# Substitutions in an antibody Fv against citrate lyase acyl carrier protein

The target was citrate lyase acyl carrier protein from Bacillota.

Target sequence: MELQDKAQAGTIESSDVRVTVEPADDRQIQVDSTVYAQFGEAIEATIEEVLDQLEVDGIKLYADDHGALDCTIRSRVQTAIFRSVKQSEGLPWGTKL

Starting Fv, with its heavy chain (HC) and light chain (LC) each numbered sequentially: VH: QVQLQESGPGLVKPSETLSLTCTVSGFSDDYIEIHWVRQAPGKGLEWLGVIISGGRTHYNTPFTSRLTISVDTSKNQFSLKLSSVTAADTAVYYCARLSPSHDAHWGQGTLVTVSS VL: EIVLTQSPDFQSVTPKEKVTITCRASQSVLFNLHWYQQKPDQSPKLLIKHASTLESGIPSRFSGSGSGTDFTLTINSLEAEDAATYYCQQMFTPPFTFGQGTKLEIK

In silico complex, binder last:
Amino acid sequence: MELQDKAQAGTIESSDVRVTVEPADDRQIQVDSTVYAQFGEAIEATIEEVLDQLEVDGIKLYADDHGALDCTIRSRVQTAIFRSVKQSEGLPWGTKL
Amino acid sequence: QVQLQESGPGLVKPSETLSLTCTVSGFSDDYIEIHWVRQAPGKGLEWLGVIISGGRTHYNTPFTSRLTISVDTSKNQFSLKLSSVTAADTAVYYCARLSPSHDAHWGQGTLVTVSS
Amino acid sequence: EIVLTQSPDFQSVTPKEKVTITCRASQSVLFNLHWYQQKPDQSPKLLIKHASTLESGIPSRFSGSGSGTDFTLTINSLEAEDAATYYCQQMFTPPFTFGQGTKLEIK
């Protein structure tokens, strides 16, 4: 998949993760998490697994995690990526119909 | 080896509280994600809820008023309490742990019968 | 709540045949769909995670495909030991619902 636009999914609320993605030349992943000391490597591994499954290599991804479930992290990363791809499909950047 | 074991009374009277314990062992990290699932005799799987790191929970909508899932971290024990039970709550109750890589480990299940 | 509808509810199958089970979601779950196998008097066993990823230790005759609302579990050459009930589960958003199940029996 090729990212087209900056996109975001999720919230900064407790038990959620805010994921922001944008096109890049390589894979850049940054995670801030309230539980980073304990689970930072696991969160990063989950993000990498989603990027591998979606075949995404050119991405800058920022995750602001507030103790989300692993499945919530997966869902937010996927949603952000799909928004980045679909947002360019016949719509001006940053515009909804 | 990750191991989960459900325990509790096999028989509960109508209108009382069903109370179960899940004991989890054999994992090498502090990740907490424990799901409760039940299965009425001859029926399908029904997701009840989950408890995650920090003690946060999510419950299936029909159970939000009757279900409590909790943890005693000093004992690695997870509890399920279902209040005001009826015959419709008769089921095998499972606990399951998910890892961050989405490996699922299930307990053997425990049958709870709601009967006078 | 996301409702998962499996098809068929029941199928009687001959060994070595290809078996296809479908799961349809009432709204998109992207790739967040998992398949379980359950034999009588046993706990569910994870077969496929994230729509298409085979769980470690599961025979390669099992495969999963699909995304969004339409998903398929395939058993490419049925073995007698594959007689069981199969469930899909979505984990896109709570509540993490299951399909109603598909029971396979051997002819």
């Amino acid at each position: 998949m090729e990212l087209q636009d900056k996109a975001q999914a999720g919230t900064i609320e407790s038990s959620d993760v805010r994921v922001t993605v944008e096109p890049a030349d390589d894979r850049q992943i940054q995670v801030d998490s309230t539980v980073y000391a304990q689970f930072g490597e696991a969160i990063e591994a989950t993000i990498e697994e989603v990027l591998d499954q979606l075949e995404v290599d050119g991405i800058k991804l920022y995750a602001d995690d507030h103790g989300a479930l692993d499945c919530t992290i997966r869902s937010r990363v996927q949603t952000a990526i799909f928004r980045s791809v679909k947002q360019s499909e016949g719509l001006p950047w940053g515009t909804k119909l | 080896q990750v191991q989960l074991q459900e325990s509790g009374p096999g028989l509960v009277k109508p209108s009382e509280t069903l109370s179960l314990t899940c004991t989890v062992s054999g994992f090498s990290d502090d990740y907490i994600e424990i799901h409760w699932v039940r299965q009425a005799p001859g029926k399908g799987l029904e997701w009840l809820g989950v408890i995650i790191s920090g003690g946060r929970t999510h419950y299936n909508t029909p159970f939000t008023s009757r279900l409590t899932i909790s943890v005693d971290t000093s004992k690695n024990q997870f509890s399920l309490k279902l209040s005001s039970v009826t015959a419709a709550d008769t089921a095998v109750y499972y606990c399951a742990r998910l890892s961050p890589s989405h490996d699922a480990h299930w307990g053997q299940g425990t049958l709870v019968t709601v009967s006078s | 709540e996301i409702v998962l509808t499996q098809s068929p509810d029941f199928q009687s199958v001959t060994p070595k045949e290809k078996v296809t089970i479908t799961c349809r979601a009432s709204q998109s779950v992207l790739f967040n769909l998992h398949w379980y196998q359950q034999k009588p008097d046993q706990s569910p066993k994870l077969l496929i995670k994230h729509a298409s990823t085979l769980e470690s230790g599961i025979p390669s005759r099992f495969s999963g495909s699909g995304s969004g609302t339409d998903f398929t579990l395939t058993i490419n050459s049925l073995e007698a030991e594959d007689a069981a009930t199969y469930y899909c589960q979505q984990m896109f958003t709570p509540p993490f619902t299951f399909g109603q199940g598909t029971k396979l029996e051997i002819k």

All structures here were computer models, and every effect on binding was predicted from them rather than measured.

## Step 1: LC F31S

LC F31, in CDR-L1, rested against L54 and F82 on the target's helices, and the first substitution made it a serine. Against the starting design, the prediction was far weaker binding.

The Fv could no longer be placed reliably on the target. Serine is too small and polar to cover a leucine and a phenylalanine, so the likely cause was the loss of a hydrophobic anchor. The starting sequence remained the working design.

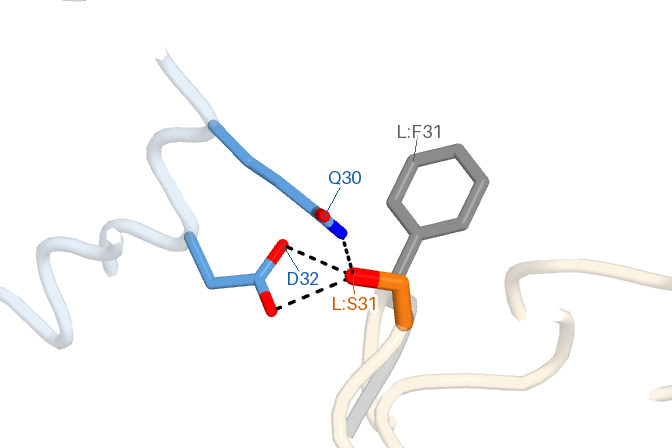
LC F31S near target Q30 and D32, with the previous binder superposed on the new pose; the old side chain is gray, the new one orange and target residues blue. Only one of the repeated predictions is pictured each time, with dashes for its possible hydrogen bonds; the text follows the consensus of the predictions, so the two can differ.

## Step 2: LC L30Q

The neighboring LC L30, which lay against target Q78 and F82, was changed to glutamine. Following this substitution, the Fv was predicted to bind much more weakly.

No dependable binding mode emerged. Glutamine has roughly the bulk of leucine but ends in an amide that is costly to bury, which suggests that the surface around target F82 needed a nonpolar partner. The leucine stayed.

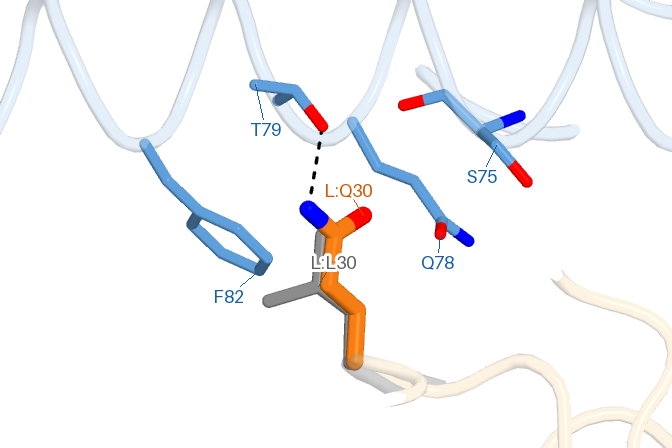
LC L30Q with target S75, Q78, T79 and F82.

## Step 3: HC R56N

In CDR-H2, HC R56 hydrogen-bonded to target S15 and the backbone of target G67. It was shortened to asparagine. Relative to the working design, HC R56N was expected to bind better, and it was carried forward.

The asparagine kept the bond to target G67, though the one to S15 was absent from this model, and HC P100 gained contact with target C71. A compact, neutral amide may have satisfied the backbone without the cost of ordering a long, charged side chain.

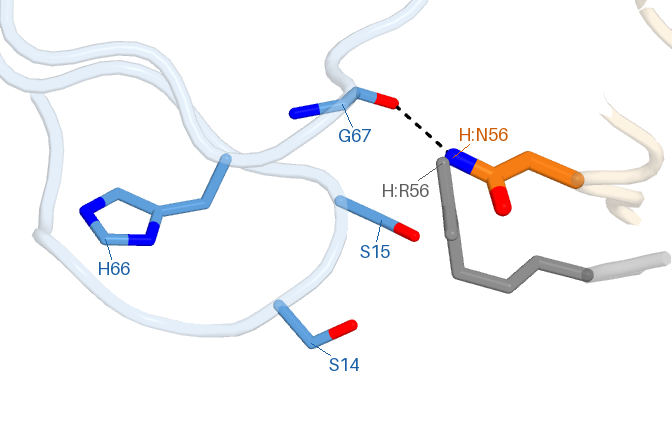
HC R56N with target S14, S15, H66 and G67.

## Step 4: HC E33D

HC E33, in CDR-H1, only grazed target L69, D70 and C71 in the working design. Aspartate kept its charge with one methylene less. The substitution was predicted to be detrimental to binding and was dropped.

HC D33 just brushed target L69. Although HC I52 gained packing against that leucine, HC H58 lost it, and the hydrogen bonds from HC Y31 and HC N56 to the target backbone at D70 and G67 disappeared. The glutamate may therefore have mattered mainly for positioning its neighbors.

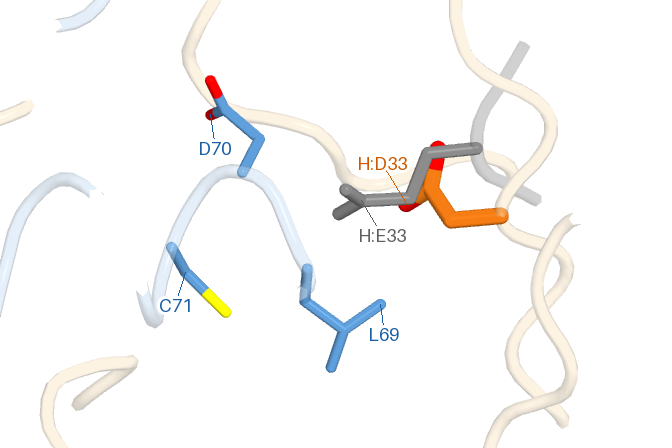
HC E33D beside target L69, D70 and C71.

## Step 5: HC S99R

HC S99, in CDR-H3, hydrogen-bonded to target D70 and was replaced with arginine. Versus the working design, computed binding was weaker, so the serine stayed.

The arginine did form a salt bridge with target D70, but the adjacent HC P100 came away from target C71. Accommodating so long a side chain probably disturbed the loop by more than the charge pair repaid.

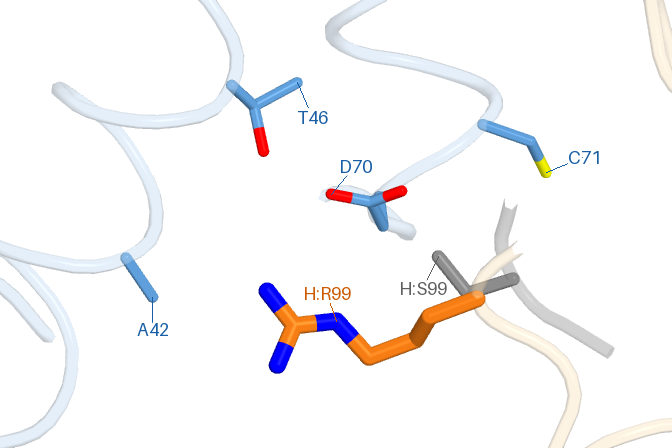
HC S99R with target A42, T46, D70 and C71.

## Step 6: LC N32H

Back in CDR-L1, histidine replaced LC N32, a hydrogen-bonding partner of target Q78. After this substitution, modelled binding was much weaker, and it was not kept.

The Fv's placement became uncertain, leaving no contacts worth interpreting. Histidine can hydrogen-bond too, but its ring is larger and presents its nitrogens differently, so it plausibly could not reproduce the amide's fit.

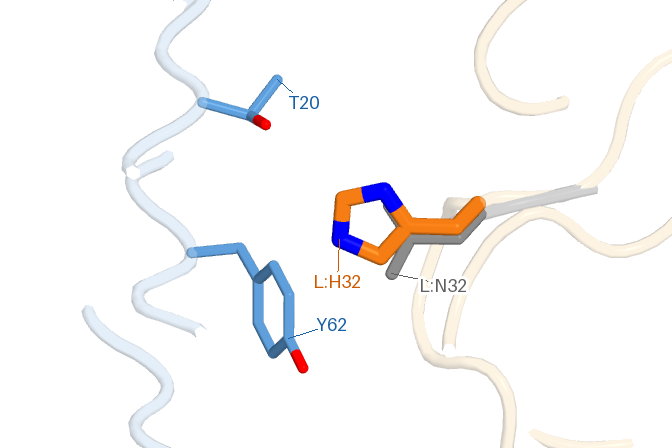
LC N32H near target T20 and Y62, with the previous binder superposed on the new pose.

## Step 7: LC N32G

Glycine at the same position removed the side chain that bonded to target Q78 altogether. Relative to the working design, LC N32G was expected to bind worse, and the asparagine was retained.

LC G32 made no persistent contact with the target. CDR-H3 also changed its grip: HC S99 and HC S101 lost their hydrogen bonds to target D70, while HC P100 traded target C71 for contact with A42 and a main-chain hydrogen bond to R74. Together with the histidine result, this suggested that asparagine supplied both a useful bond and a suitable size.

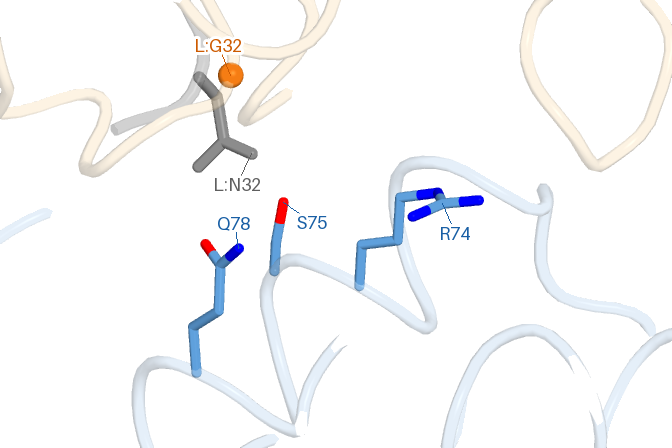
LC N32G with target R74, S75 and Q78.

## Step 8: LC F92L

LC F92, in CDR-L3, leaned on target S75 and hydrogen-bonded to it through its own backbone. Changing it to leucine was predicted to be strongly detrimental, so the working design kept the phenylalanine.

The complex had no well-defined arrangement. Leucine is hydrophobic and offers the same backbone groups, so the ring's flat shape or greater reach was presumably what counted, perhaps by holding the loop against the target helix.

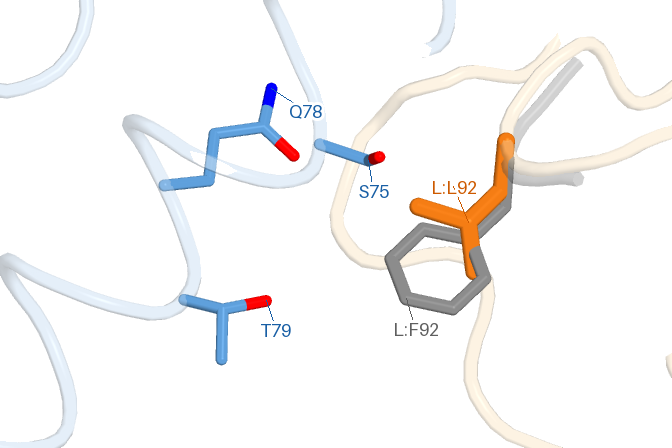
LC F92L with target S75, Q78 and T79.

## Step 9: HC G54K

HC G54, in CDR-H2, made only glancing contact with target Q38 and F39, and this step put a lysine there. Compared with the working design, the prediction was weaker binding, and the lysine was not adopted.

HC K54 lay along target V35 and F39, and HC E33 gained packing against target L69, while HC P100 lost contact with target C71. Bringing a charge up to a largely nonpolar patch may have cost more than the added contact returned.

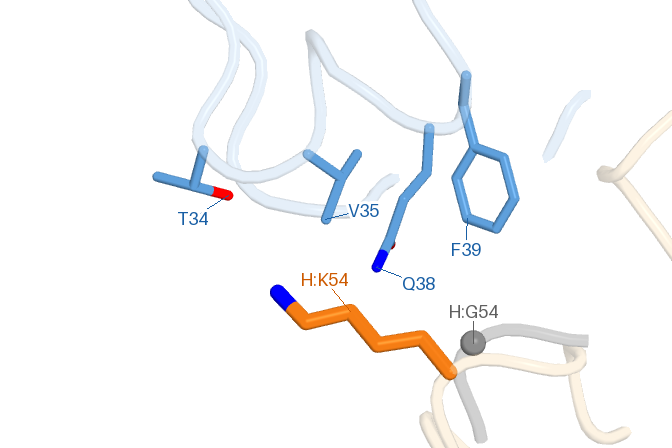
HC G54K with target T34, V35, Q38 and F39.

## Step 10: HC S101T

HC S101, in CDR-H3, hydrogen-bonded to target D70 and R74. Threonine preserved the hydroxyl and added a methyl group. With HC S101T, the Fv was predicted to bind far more weakly, so the serine remained.

No trustworthy model of the complex resulted. Such a large response to one methyl suggested a tight polar site, where branching either clashed or turned the hydroxyl away from its partners.

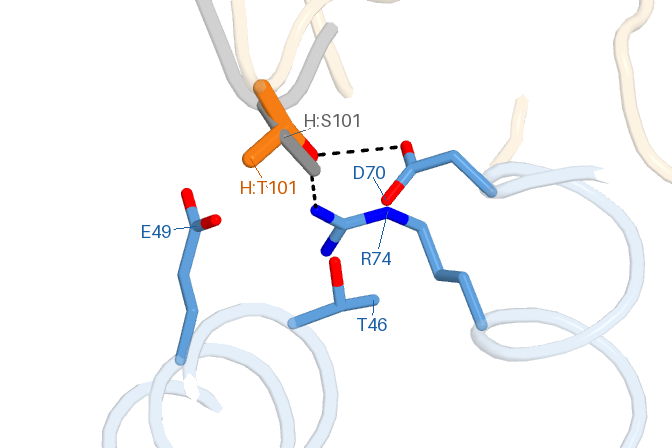
HC S101T with target T46, E49, D70 and R74.

## Step 11: HC D30W

HC D30, in CDR-H1, sat just within reach of target Q38 and F39 and was exchanged for tryptophan. Relative to the working design, this variant was expected to bind far worse, and it was set aside.

The indole settled against target Q38 and F39, and HC E33 gained contact with target L69 and a hydrogen bond to the target D70 backbone. HC P100 again left target C71. These contacts did not readily explain a loss of that size.

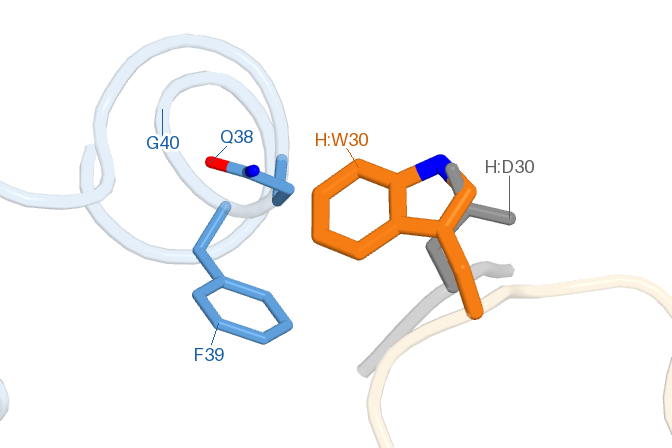
HC D30W with target Q38, F39 and G40.

## Step 12: HC G54V

HC G54, still only skimming target Q38 and F39, was next changed to valine. The substitution was predicted to benefit binding, and it joined HC R56N in the working design.

HC V54 nestled against target V35, Q38 and F39, with no contacts lost elsewhere. Lysine had reached much the same patch, so filling the space was evidently not enough. Valine probably did better because it covered that surface with a short, uncharged group and left the rest of the interface intact.

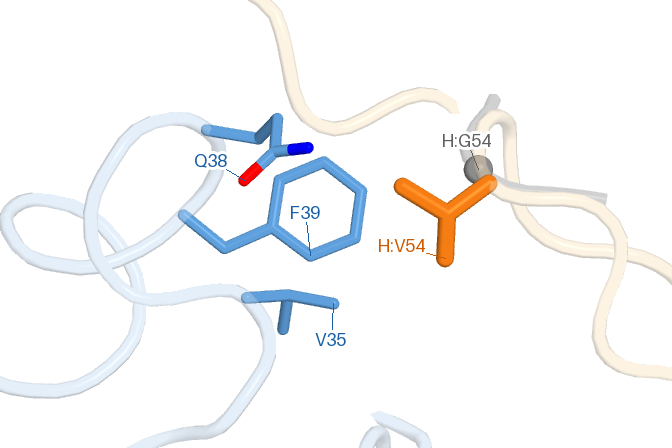
HC G54V with target V35, Q38 and F39.

## Step 13: HC S99E

This step returned to HC S99, the hydrogen-bonding partner of target D70, and made it glutamate. Against the updated working design, computed binding was far weaker, and the serine was kept.

HC E99 pressed against target D70 without the hydrogen bond. HC E33 gained packing with target L69 and a bond to the target D70 backbone, but HC N56 lost a bond to target S15 that it made in the working design. Since arginine had also fared poorly, the position seemed to favor a small residue, with repulsion between carboxylates a likely further penalty here.

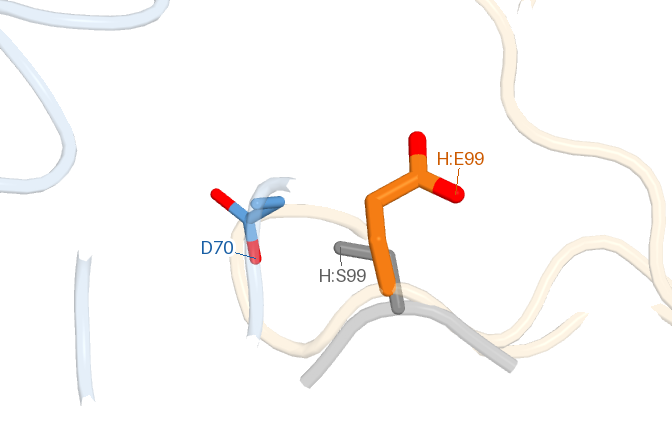
HC S99E beside target D70.

## Step 14: LC M91F

LC M91, in CDR-L3, sat against target C71 and was replaced with phenylalanine. Following LC M91F, the Fv was predicted to bind more weakly, so the methionine stayed.

The ring still contacted target C71, and HC I52 gained packing against target F39, but HC N56 lost its bond to target S15. A rigid ring may have fitted less comfortably than flexible methionine, shifting the Fv enough to affect the other chain.

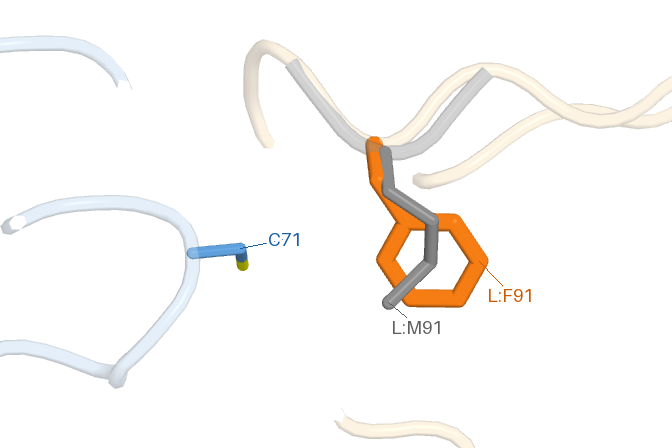
LC M91F beside target C71.

## Step 15: HC I52Y

HC I52, in CDR-H2, lightly touched target F39, G67, A68 and L69, and was enlarged to tyrosine. Relative to the working design, HC I52Y was expected to bind much worse and was discarded.

The Fv found no convincing position on the target. The isoleucine's light contacts need not have meant spare room, and tyrosine probably overfilled the space between CDR-H2 and the target loop.

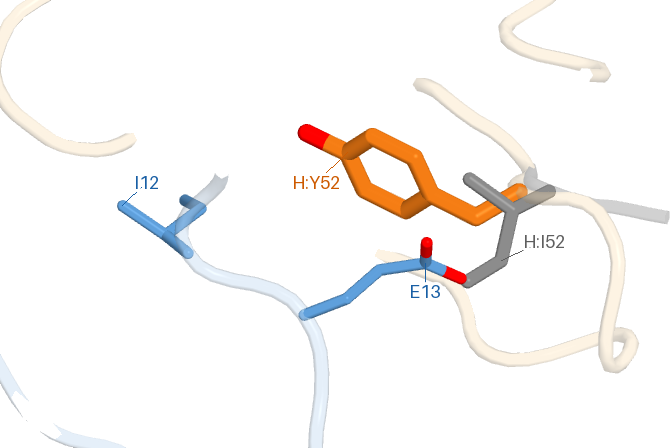
HC I52Y near target I12 and E13, with the previous binder superposed on the new pose.

## Step 16: LC Q27L

LC Q27, in CDR-L1, had no lasting contact with the target and was changed to leucine. The substitution was predicted to be roughly neutral for binding, and the working design was left as it was.

The leucine did not engage the target consistently either. This position apparently lay outside the binding surface, where extra hydrophobicity had little to act on.

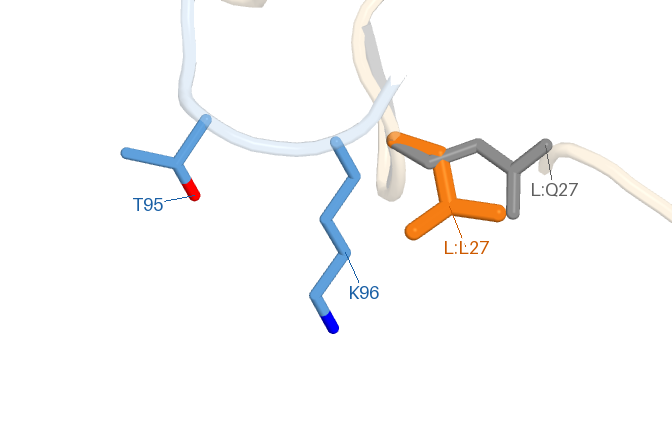
LC Q27L with target T95 and K96.

## The design with HC R56N and HC G54V

The best design overall carried HC R56N and HC G54V, both in CDR-H2. It was predicted to bind far better than the starting Fv, and its interface was modelled with confidence.

Final sequence: VH: QVQLQESGPGLVKPSETLSLTCTVSGFSDDYIEIHWVRQAPGKGLEWLGVIISVGNTHYNTPFTSRLTISVDTSKNQFSLKLSSVTAADTAVYYCARLSPSHDAHWGQGTLVTVSS VL: EIVLTQSPDFQSVTPKEKVTITCRASQSVLFNLHWYQQKPDQSPKLLIKHASTLESGIPSRFSGSGSGTDFTLTINSLEAEDAATYYCQQMFTPPFTFGQGTKLEIK

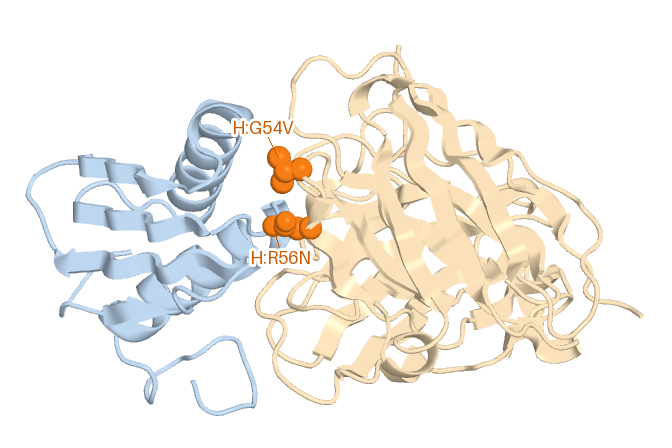
The whole final complex, with the target pale blue, the binder pale orange and the side chains from HC R56N and HC G54V as orange spheres.

## What this target wanted from a binder

The predictions favored nonpolar cover over the target's hydrophobic patches. Target L69 and C71 were enclosed by HC V50, HC H58, HC P100, LC M91 and LC F96. Target F82 called for hydrophobic partners at LC 30 and LC 31, and the patch around target V35 and F39 suited a compact, uncharged valine at HC 54. HC Y31 also covered target F39 while bonding to the D70 backbone, LC H50 lay against target R74, and an aromatic ring was preferred at LC 92, beside target S75.

At the polar sites, the models favored short hydrogen-bonding side chains: serines at HC 99 and HC 101 for target D70, the latter also reaching T46 and R74; asparagine at LC 32 for target Q78; and asparagine at HC 56 for target S15 and the G67 backbone.

The predictions argued against polar replacements facing target F82, long charged residues at HC 54 or HC 99, and added bulk at HC 30, HC 52, HC 101, LC 32 or LC 91. They also disfavored shortening HC E33 or removing the side chain of LC N32. A new salt bridge or extra packing did not ensure better predicted binding, and both substitutions that helped left the contacts of other residues in place.